The target is a bacterial peptidyl-prolyl cis-trans isomerase.

Target sequence: MKRKLITCVRNISLRFTIKKVTLNTLLLLMLCVPQMSNAQETVTTSSGLIISDQTIGNGAEAEAGQNVAVHYTGWLYENGSKGKKFDSSVDRNQVFSFPLGAGRVIPGWDEGVQGMKIGGKRTLIIPSNLAYGPSGAGGVIPPNATLLFEIELIEIR

Starting binder sequence: QFEEADEDTYYAPYEDDDGEYYIVLMRDKDGEYRPAIGRPYIDEDGKLKFFPQFAMNTSDIEFEVEE

The two are predicted to dock like this:
Amino acid sequence: MKRKLITCVRNISLRFTIKKVTLNTLLLLMLCVPQMSNAQETVTTSSGLIISDQTIGNGAEAEAGQNVAVHYTGWLYENGSKGKKFDSSVDRNQVFSFPLGAGRVIPGWDEGVQGMKIGGKRTLIIPSNLAYGPSGAGGVIPPNATLLFEIELIEIR
Amino acid sequence: QFEEADEDTYYAPYEDDDGEYYIVLMRDKDGEYRPAIGRPYIDEDGKLKFFPQFAMNTSDIEFEVEE
């Protein structure tokens, strides 16, 4: 079956040629991927708030005066790591909405949620003076606690 | 103004929202009542409970514990 042998050789050559062209096309597609959106940097603001973006969103940017909706999870921050989880909107499957910059939330949130884009994920490490201070909260957050929040911006209204 | 939900938990309306939130005073392990803002729900036994929203600011909440 000489025709079958010729077809196999052509298929092998076509497969190598297609692979090379495909590899070049895949290389071009990789060059189109923005690398700047994946940078993970930690910033400490002048207030002592620590901000780290896990994901940069693609949508509109949150600004003071807007009503925003987020998902969040909160932990006590102890010895440089997450301690006890005290709250999560994800566990309730219910977004939390608030007027940004209005003092409705703790100061670390009013500062730290500003500048997030819709779809973004941000970690806030909030010193106690930007959280609940010496008073603590609700029998779960002790006095002078530093808090860690993971926040996802879902919507700006 | 505060009503008792259980021996460790008191609540009152939070006036700055659509009646969705309550001020909740919860007793900690040291016997101190500490404020939170929470949403109400009814448990499977028909009892009023609250889940706190531990992002909400409580600095403007003033209260007195009688006794």

All structures and shifts in binding described here are computed, and none is confirmed by experiment.

## Step 1: R34F

The R34F variant shows greatly reduced predicted binding. In the starting design, which serves as the parent, binder Arg34 reaches from the fourth strand to hydrogen-bond with the backbone of target Ser135 and lies against Ser135, Gly136, Ala137 and Pro143. A phenyl ring cannot donate that bond, a plausible cause, although the variant cannot be placed reliably on the target. The parent is kept.

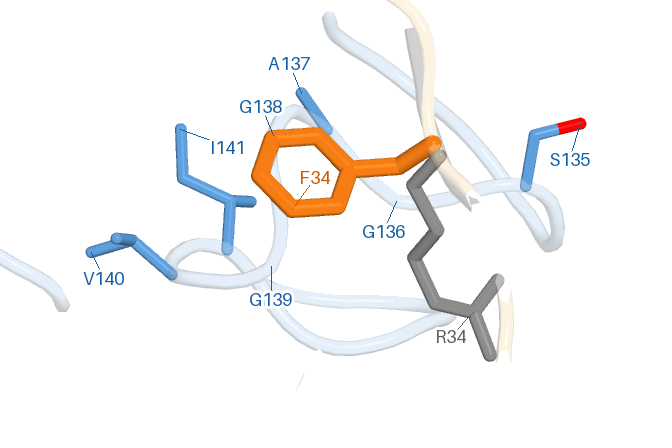
R34F laid onto the parent's pose, with the old side chain gray, the new one orange and target residues Ser135 to Ile141 blue. In every panel, a dashed line is a polar contact in that particular model; the discussion ignores those that don't recur across predictions.

## Step 2: N57W

Engagement of the target by the N57W variant is predicted to wane sharply. Binder Asn57, in a loop, hydrogen-bonds to the backbone of target Gly103, pairs backbone to backbone with Arg104 and touches Val105. Tryptophan may be too bulky to reproduce this small polar fit, but there is no dependable model of its contacts. Asn57 stays.

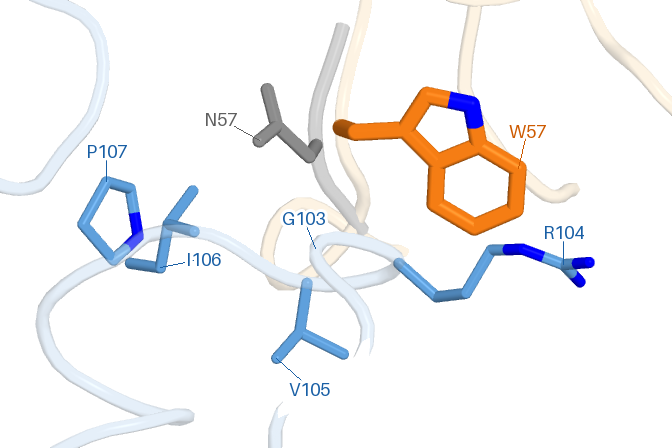
N57W beside target residues Gly103 to Pro107.

## Step 3: D16L and N57H

With D16L and N57H together, predicted binding goes down. Binder His57 keeps the backbone bond to target Arg104 and adds contact with Ile106 and Pro107, but loses the bond to Gly103. In another binder loop, Leu16 rests against target Arg104, which Asp16 only grazed, and binder Asp18 gains a salt bridge to that arginine. The lost bond may outweigh these gains, though the two changes are not separated. Neither is kept.

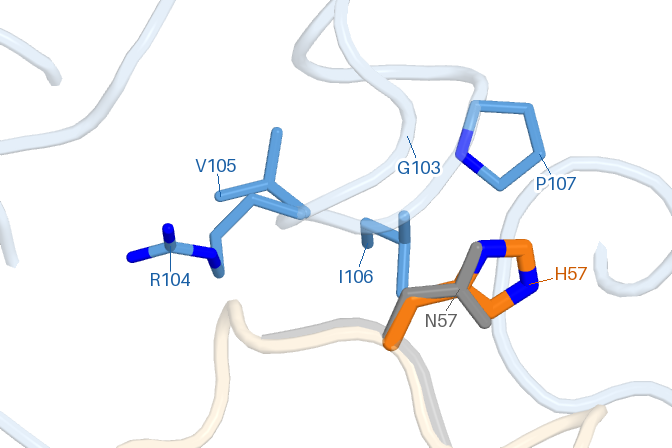
N57H beside target residues Gly103 to Pro107.

## Step 4: F51E and D60G

The variant carrying F51E and D60G shows improved predicted binding. On the binder's fifth strand, Phe51 lies against target Arg92; Glu51 preserves that contact and adds a salt bridge. Binder loop position 60 has no lasting contact as either aspartate or glycine. Charge pairing is the likelier explanation, but a contribution from D60G cannot be excluded. This variant becomes the parent.

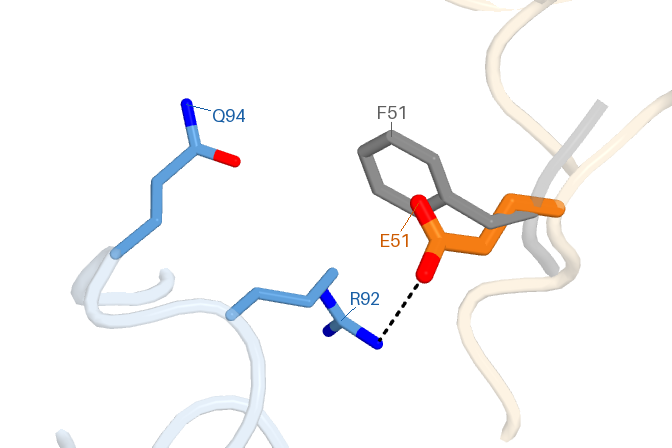
F51E with target Arg92 and Gln94.

## Step 5: R34L and E51Y

Engagement by the variant with R34L and E51Y is predicted to fall steeply. Binder Leu34 touches target Gly138 and Gly139, giving up arginine's bond to Ser135 and its contacts with Gly136, Ala137 and Pro143. Binder Tyr51 still meets target Arg92 but has no charge for a salt bridge. Either polar loss could account for the drop, and both changes are discarded.

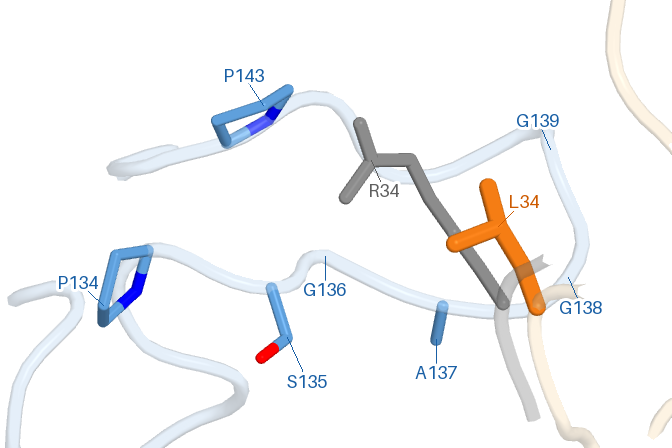
R34L with target residues Pro134 to Gly139 and Pro143.

## Step 6: D16E

With D16E, predicted binding stays about where it is. Binder residue 16 only brushes target Arg104 as either aspartate or glutamate, so the same charge on a longer side chain appears to add nothing. The parent keeps Asp16.

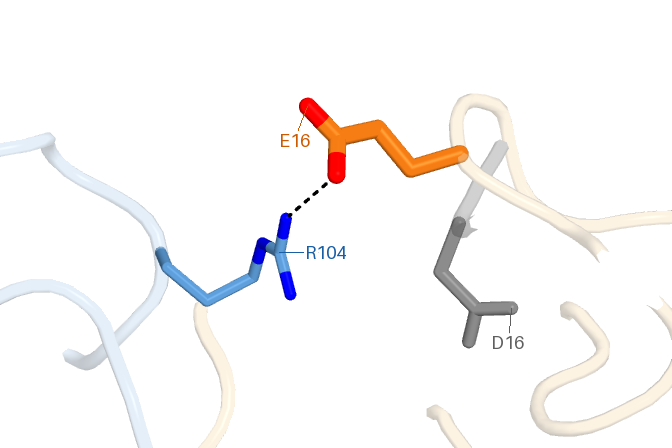
D16E with target Arg104.

## Step 7: R39V and A55L

The variant combining R39V and A55L shows much weaker predicted binding and yields no trustworthy bound structure. In the parent, binder Arg39 on the fourth strand merely skims target Gln94. Binder Ala55, in a loop, sits against target Trp109 and shares a backbone hydrogen bond with Ile106. Leucine may crowd this spot, although the valine could also be responsible. Neither change is carried forward.

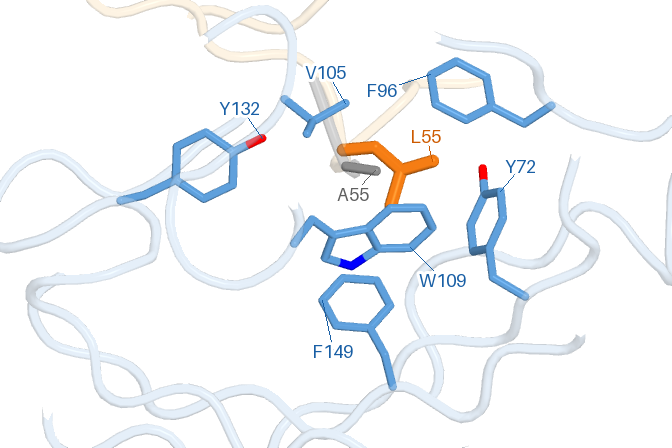
A55L among target Tyr72, Phe96, Val105, Trp109, Tyr132 and Phe149.

## Step 8: P52K and F54M

Engagement by the variant with P52K and F54M is expected to weaken. Binder Lys52, on the fifth strand, makes only glancing contacts, as proline does. In the adjoining loop, Phe54 nestles among target Phe86, Asp87, Ala137, Gly138, Val140 and Ile141, whereas Met54 misses Gly138 and Val140.

Nearby, binder Gln53 gains a hydrogen bond to target Tyr72 and contact with Phe96, while binder Asn57 and Thr58 lose contact with target Ile106 and Tyr132, respectively. The loop seems to fit less well overall, and the parent stands.

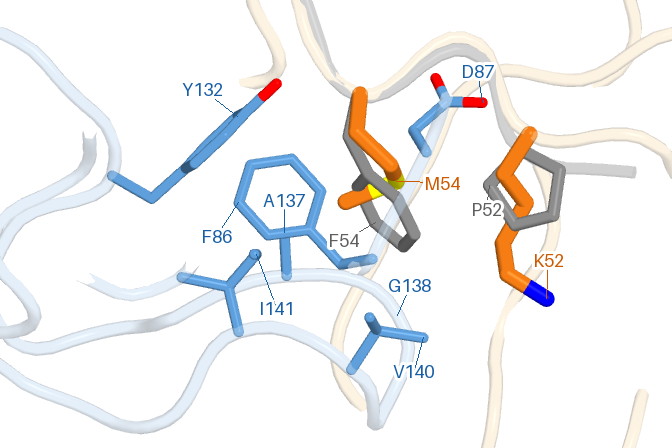
F54M and P52K with target Phe86, Asp87, Tyr132, Ala137, Gly138, Val140 and Ile141.

## Step 9: F54M

With F54M alone, predicted binding drops. Binder Met54 retains the backbone hydrogen bond to target Asp87 but again fails to reach Gly138 and Val140. This change is therefore unfavorable even without P52K, probably because a slim, flexible chain fills the largely hydrophobic pocket less fully than a flat ring. Phe54 is retained.

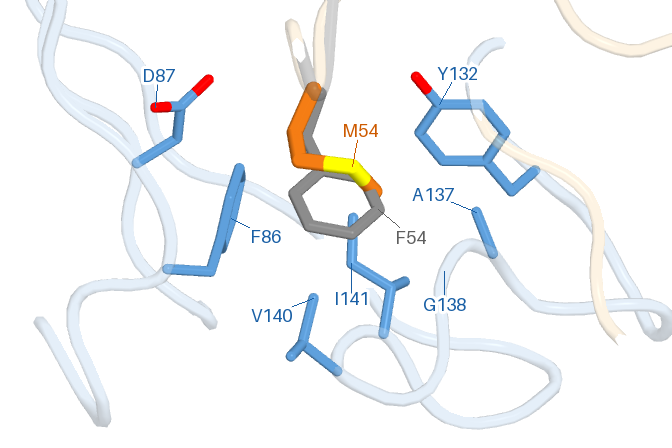
F54M with target Phe86, Asp87, Tyr132, Ala137, Gly138, Val140 and Ile141.

## Step 10: N57Y

The N57Y variant shows a large loss of predicted binding. Binder Tyr57 reaches target Pro107 but forfeits the bond to Gly103. Binder Tyr14 and Met56 also come away from target Arg104, and binder Thr58 from target Tyr132, although the backbone of binder Phe54 gains a bond to that tyrosine. The large ring apparently disturbs its neighbors as well as removing a polar anchor. The change is dropped.

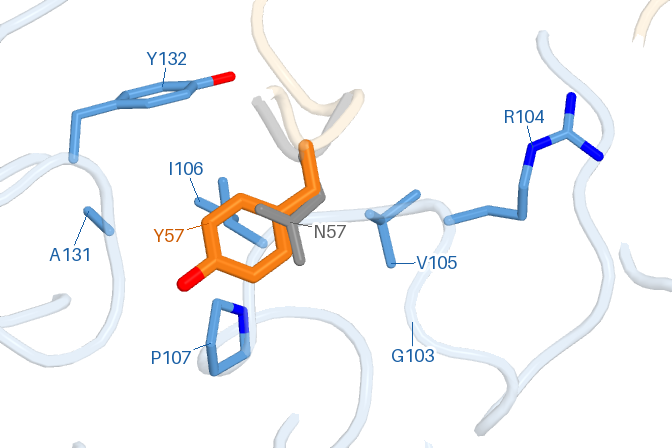
N57Y with target residues Gly103 to Pro107, Ala131 and Tyr132.

## Step 11: Q53Y

Engagement of the target by the Q53Y variant is predicted to intensify. Binder Gln53 offers a hydrogen bond to target Arg92. Tyr53 makes one too, and also lays its ring against Arg92 and Phe96. An aromatic ring suits both a cationic and an aromatic neighbor, so the added packing probably explains the gain. This variant becomes the parent.

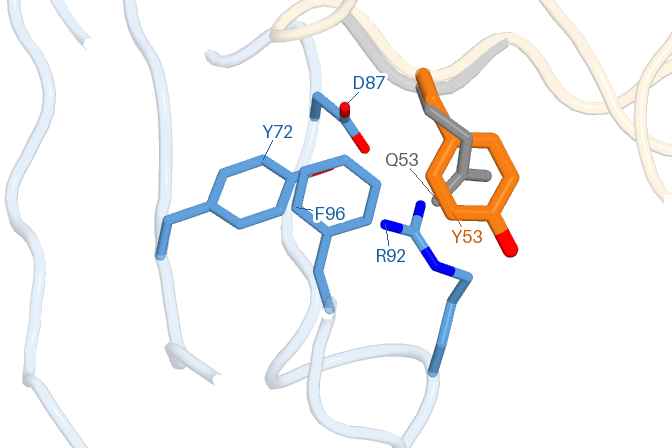
Q53Y with target Tyr72, Asp87, Arg92 and Phe96.

## Step 12: P35L and N57L

With P35L and N57L, predicted binding goes far down, and the binder's placement becomes uncertain. In the parent, binder Pro35 on the fourth strand forms a backbone hydrogen bond with target Gly138, and its rigid ring may hold that geometry. At binder position 57, leucine has no polar group to offer target Gly103. Either change could be to blame, and neither is kept.

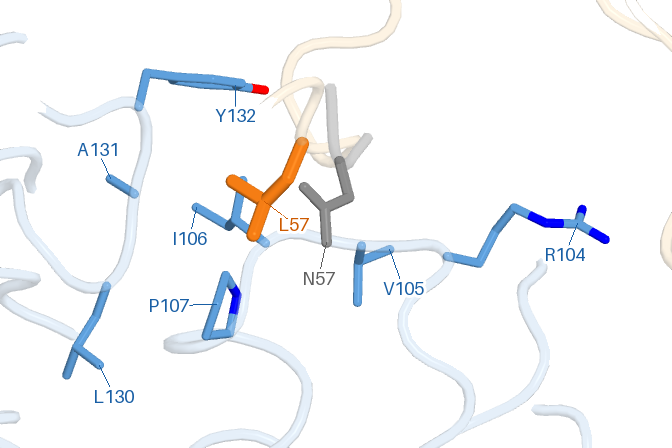
N57L laid onto the parent's pose, with target residues Arg104 to Pro107 and Leu130 to Tyr132.

## Step 13: Y33L

The Y33L variant shows stronger predicted binding. Binder position 33 lies on the fourth strand just before Arg34 and Pro35, but neither tyrosine nor leucine there touches the target consistently. The contacts do not explain the gain. Leu33 is carried forward in the new parent.

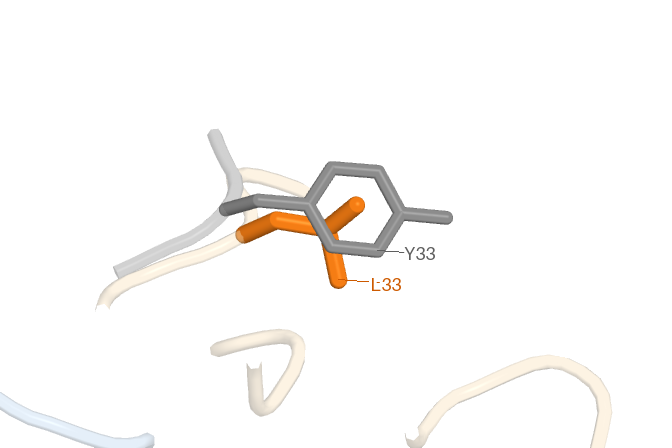
Y33L, with no target residue near enough to be drawn.

## Step 14: A55W

Engagement by the A55W variant is predicted to decline severely. Binder Trp55 keeps alanine's contacts with target Ile106 and Trp109, adds hydrogen bonds to Tyr72 and Tyr132, and presses against Tyr72 and Phe96. However, binder Tyr14, Phe54 and Met56 lose their packing against target Arg104, Asp87 and Phe96, respectively. The indole seems to gain its contacts by displacing the surrounding interface, consistent with the crowding suspected for A55L. Ala55 stays.

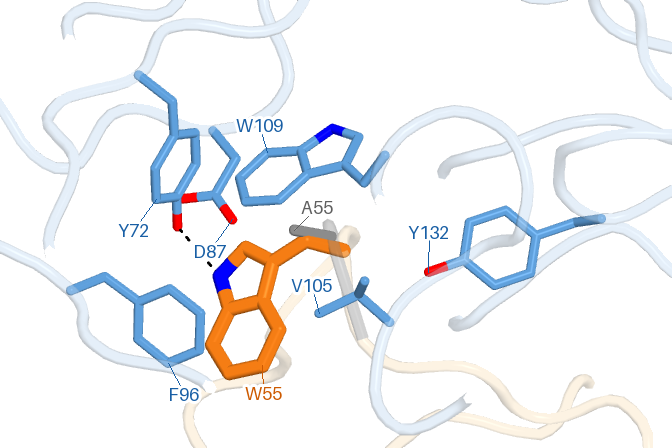
A55W among target Tyr72, Asp87, Phe96, Val105, Trp109 and Tyr132.

## Step 15: N57M

With N57M, predicted binding decreases. Like histidine and tyrosine, binder Met57 keeps the backbone pairing with target Arg104 and reaches Pro107, but lacks the bond to Gly103. The recurring pattern suggests that extra packing cannot replace this bond. Methionine's flexibility may explain why it costs less than tyrosine or tryptophan. The parent is unchanged.

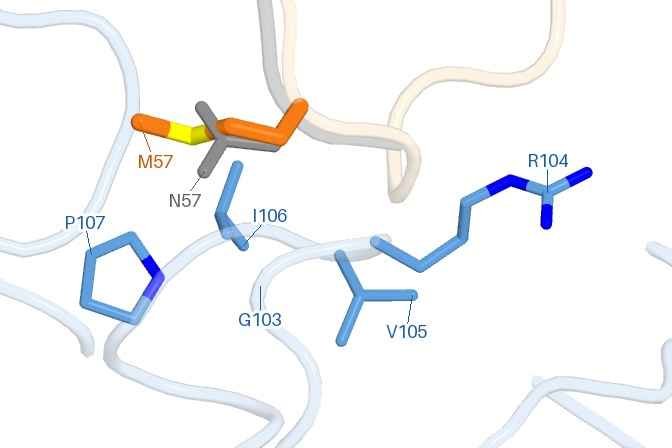
N57M beside target residues Gly103 to Pro107.

## Step 16: E15D and Y53M

The variant with E15D and Y53M shows reduced predicted binding. Binder Glu15, in a loop, forms a salt bridge with target Arg104 that the shorter Asp15 does not make. Binder Met53 touches target Arg92 and Phe96 just as Tyr53 does in the current parent, whose model no longer shows the tyrosine's hydrogen bond. The salt bridge is the visible loss, but removing the ring may matter too. Both changes are set aside.

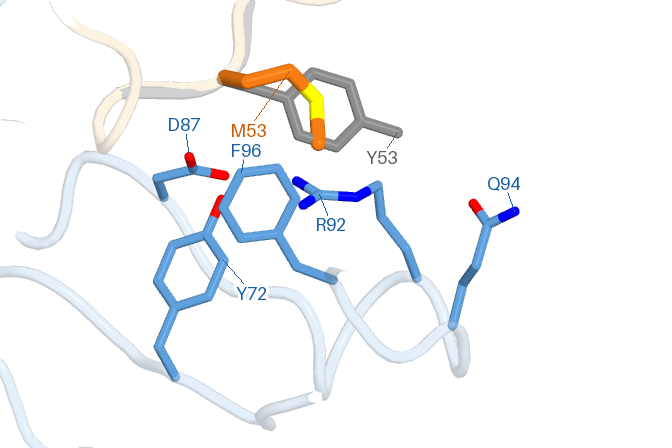
Y53M with target Tyr72, Asp87, Arg92, Gln94 and Phe96.

## Step 17: D17E and F54V

Engagement by the variant with D17E and F54V is predicted to weaken greatly. Binder loop residue 17 has no stable contact in either form. Binder Val54 keeps its backbone bonds and touches target Phe86, Tyr132 and Ile141, but loses packing with Asp87, Ala137, Gly138 and Val140.

Elsewhere, binder Tyr14, Asp28 and Arg34 part from target Arg104, Gly139 and Pro143, respectively, and binder Arg39 approaches the like-charged target Arg92. New salt bridges from binder Asp16 and Asp18 to target Arg104 do not compensate. An underfilled pocket is the likely cause, as with F54M, though F54V is not tested alone. The parent is kept.

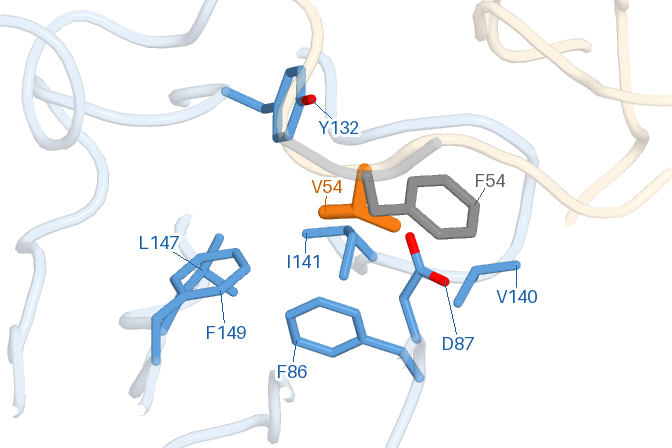
F54V with target Phe86, Asp87, Tyr132, Val140, Ile141, Leu147 and Phe149.

## Final design

The best design is the parent established in step 13. It carries Y33L, F51E, Q53Y and D60G, and is predicted to bind far better than the starting design.

Final binder sequence: QFEEADEDTYYAPYEDDDGEYYIVLMRDKDGELRPAIGRPYIDEDGKLKFEPYFAMNTSGIEFEVEE

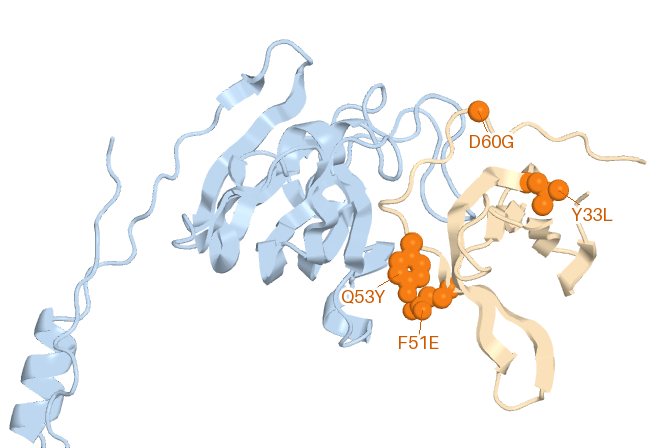
The final complex, with the target pale blue, the binder pale orange and the side chains that differ from the start as orange spheres.

## What the predictions favor

The modelled interface centers on binder loop residues 53 to 58. The predictions favor tyrosine at 53 against target Arg92 and Phe96, phenylalanine at 54 to fill the pocket around target Phe86, Val140 and Ile141, a small alanine at 55 beside target Trp109, and asparagine at 57 to bond with the backbone of target Gly103. Binder Met56 and Thr58 also make contact, but alternatives are untested.

Around this core, the favored designs keep binder Arg34 and Pro35, which hydrogen-bond to the target backbone at Ser135 and Gly138. They also pair binder Glu51 and Glu15 with target Arg92 and Arg104. Support for the proline and both glutamates comes only from paired changes. Leucine is preferred to tyrosine at binder position 33, for reasons the contacts do not reveal.

The predictions argue against bulk at binder position 55, slimmer or shorter side chains at 54, and replacements at 34 or 57 that give up a hydrogen bond to the target backbone. Added contacts are best avoided when they come at the expense of these anchors.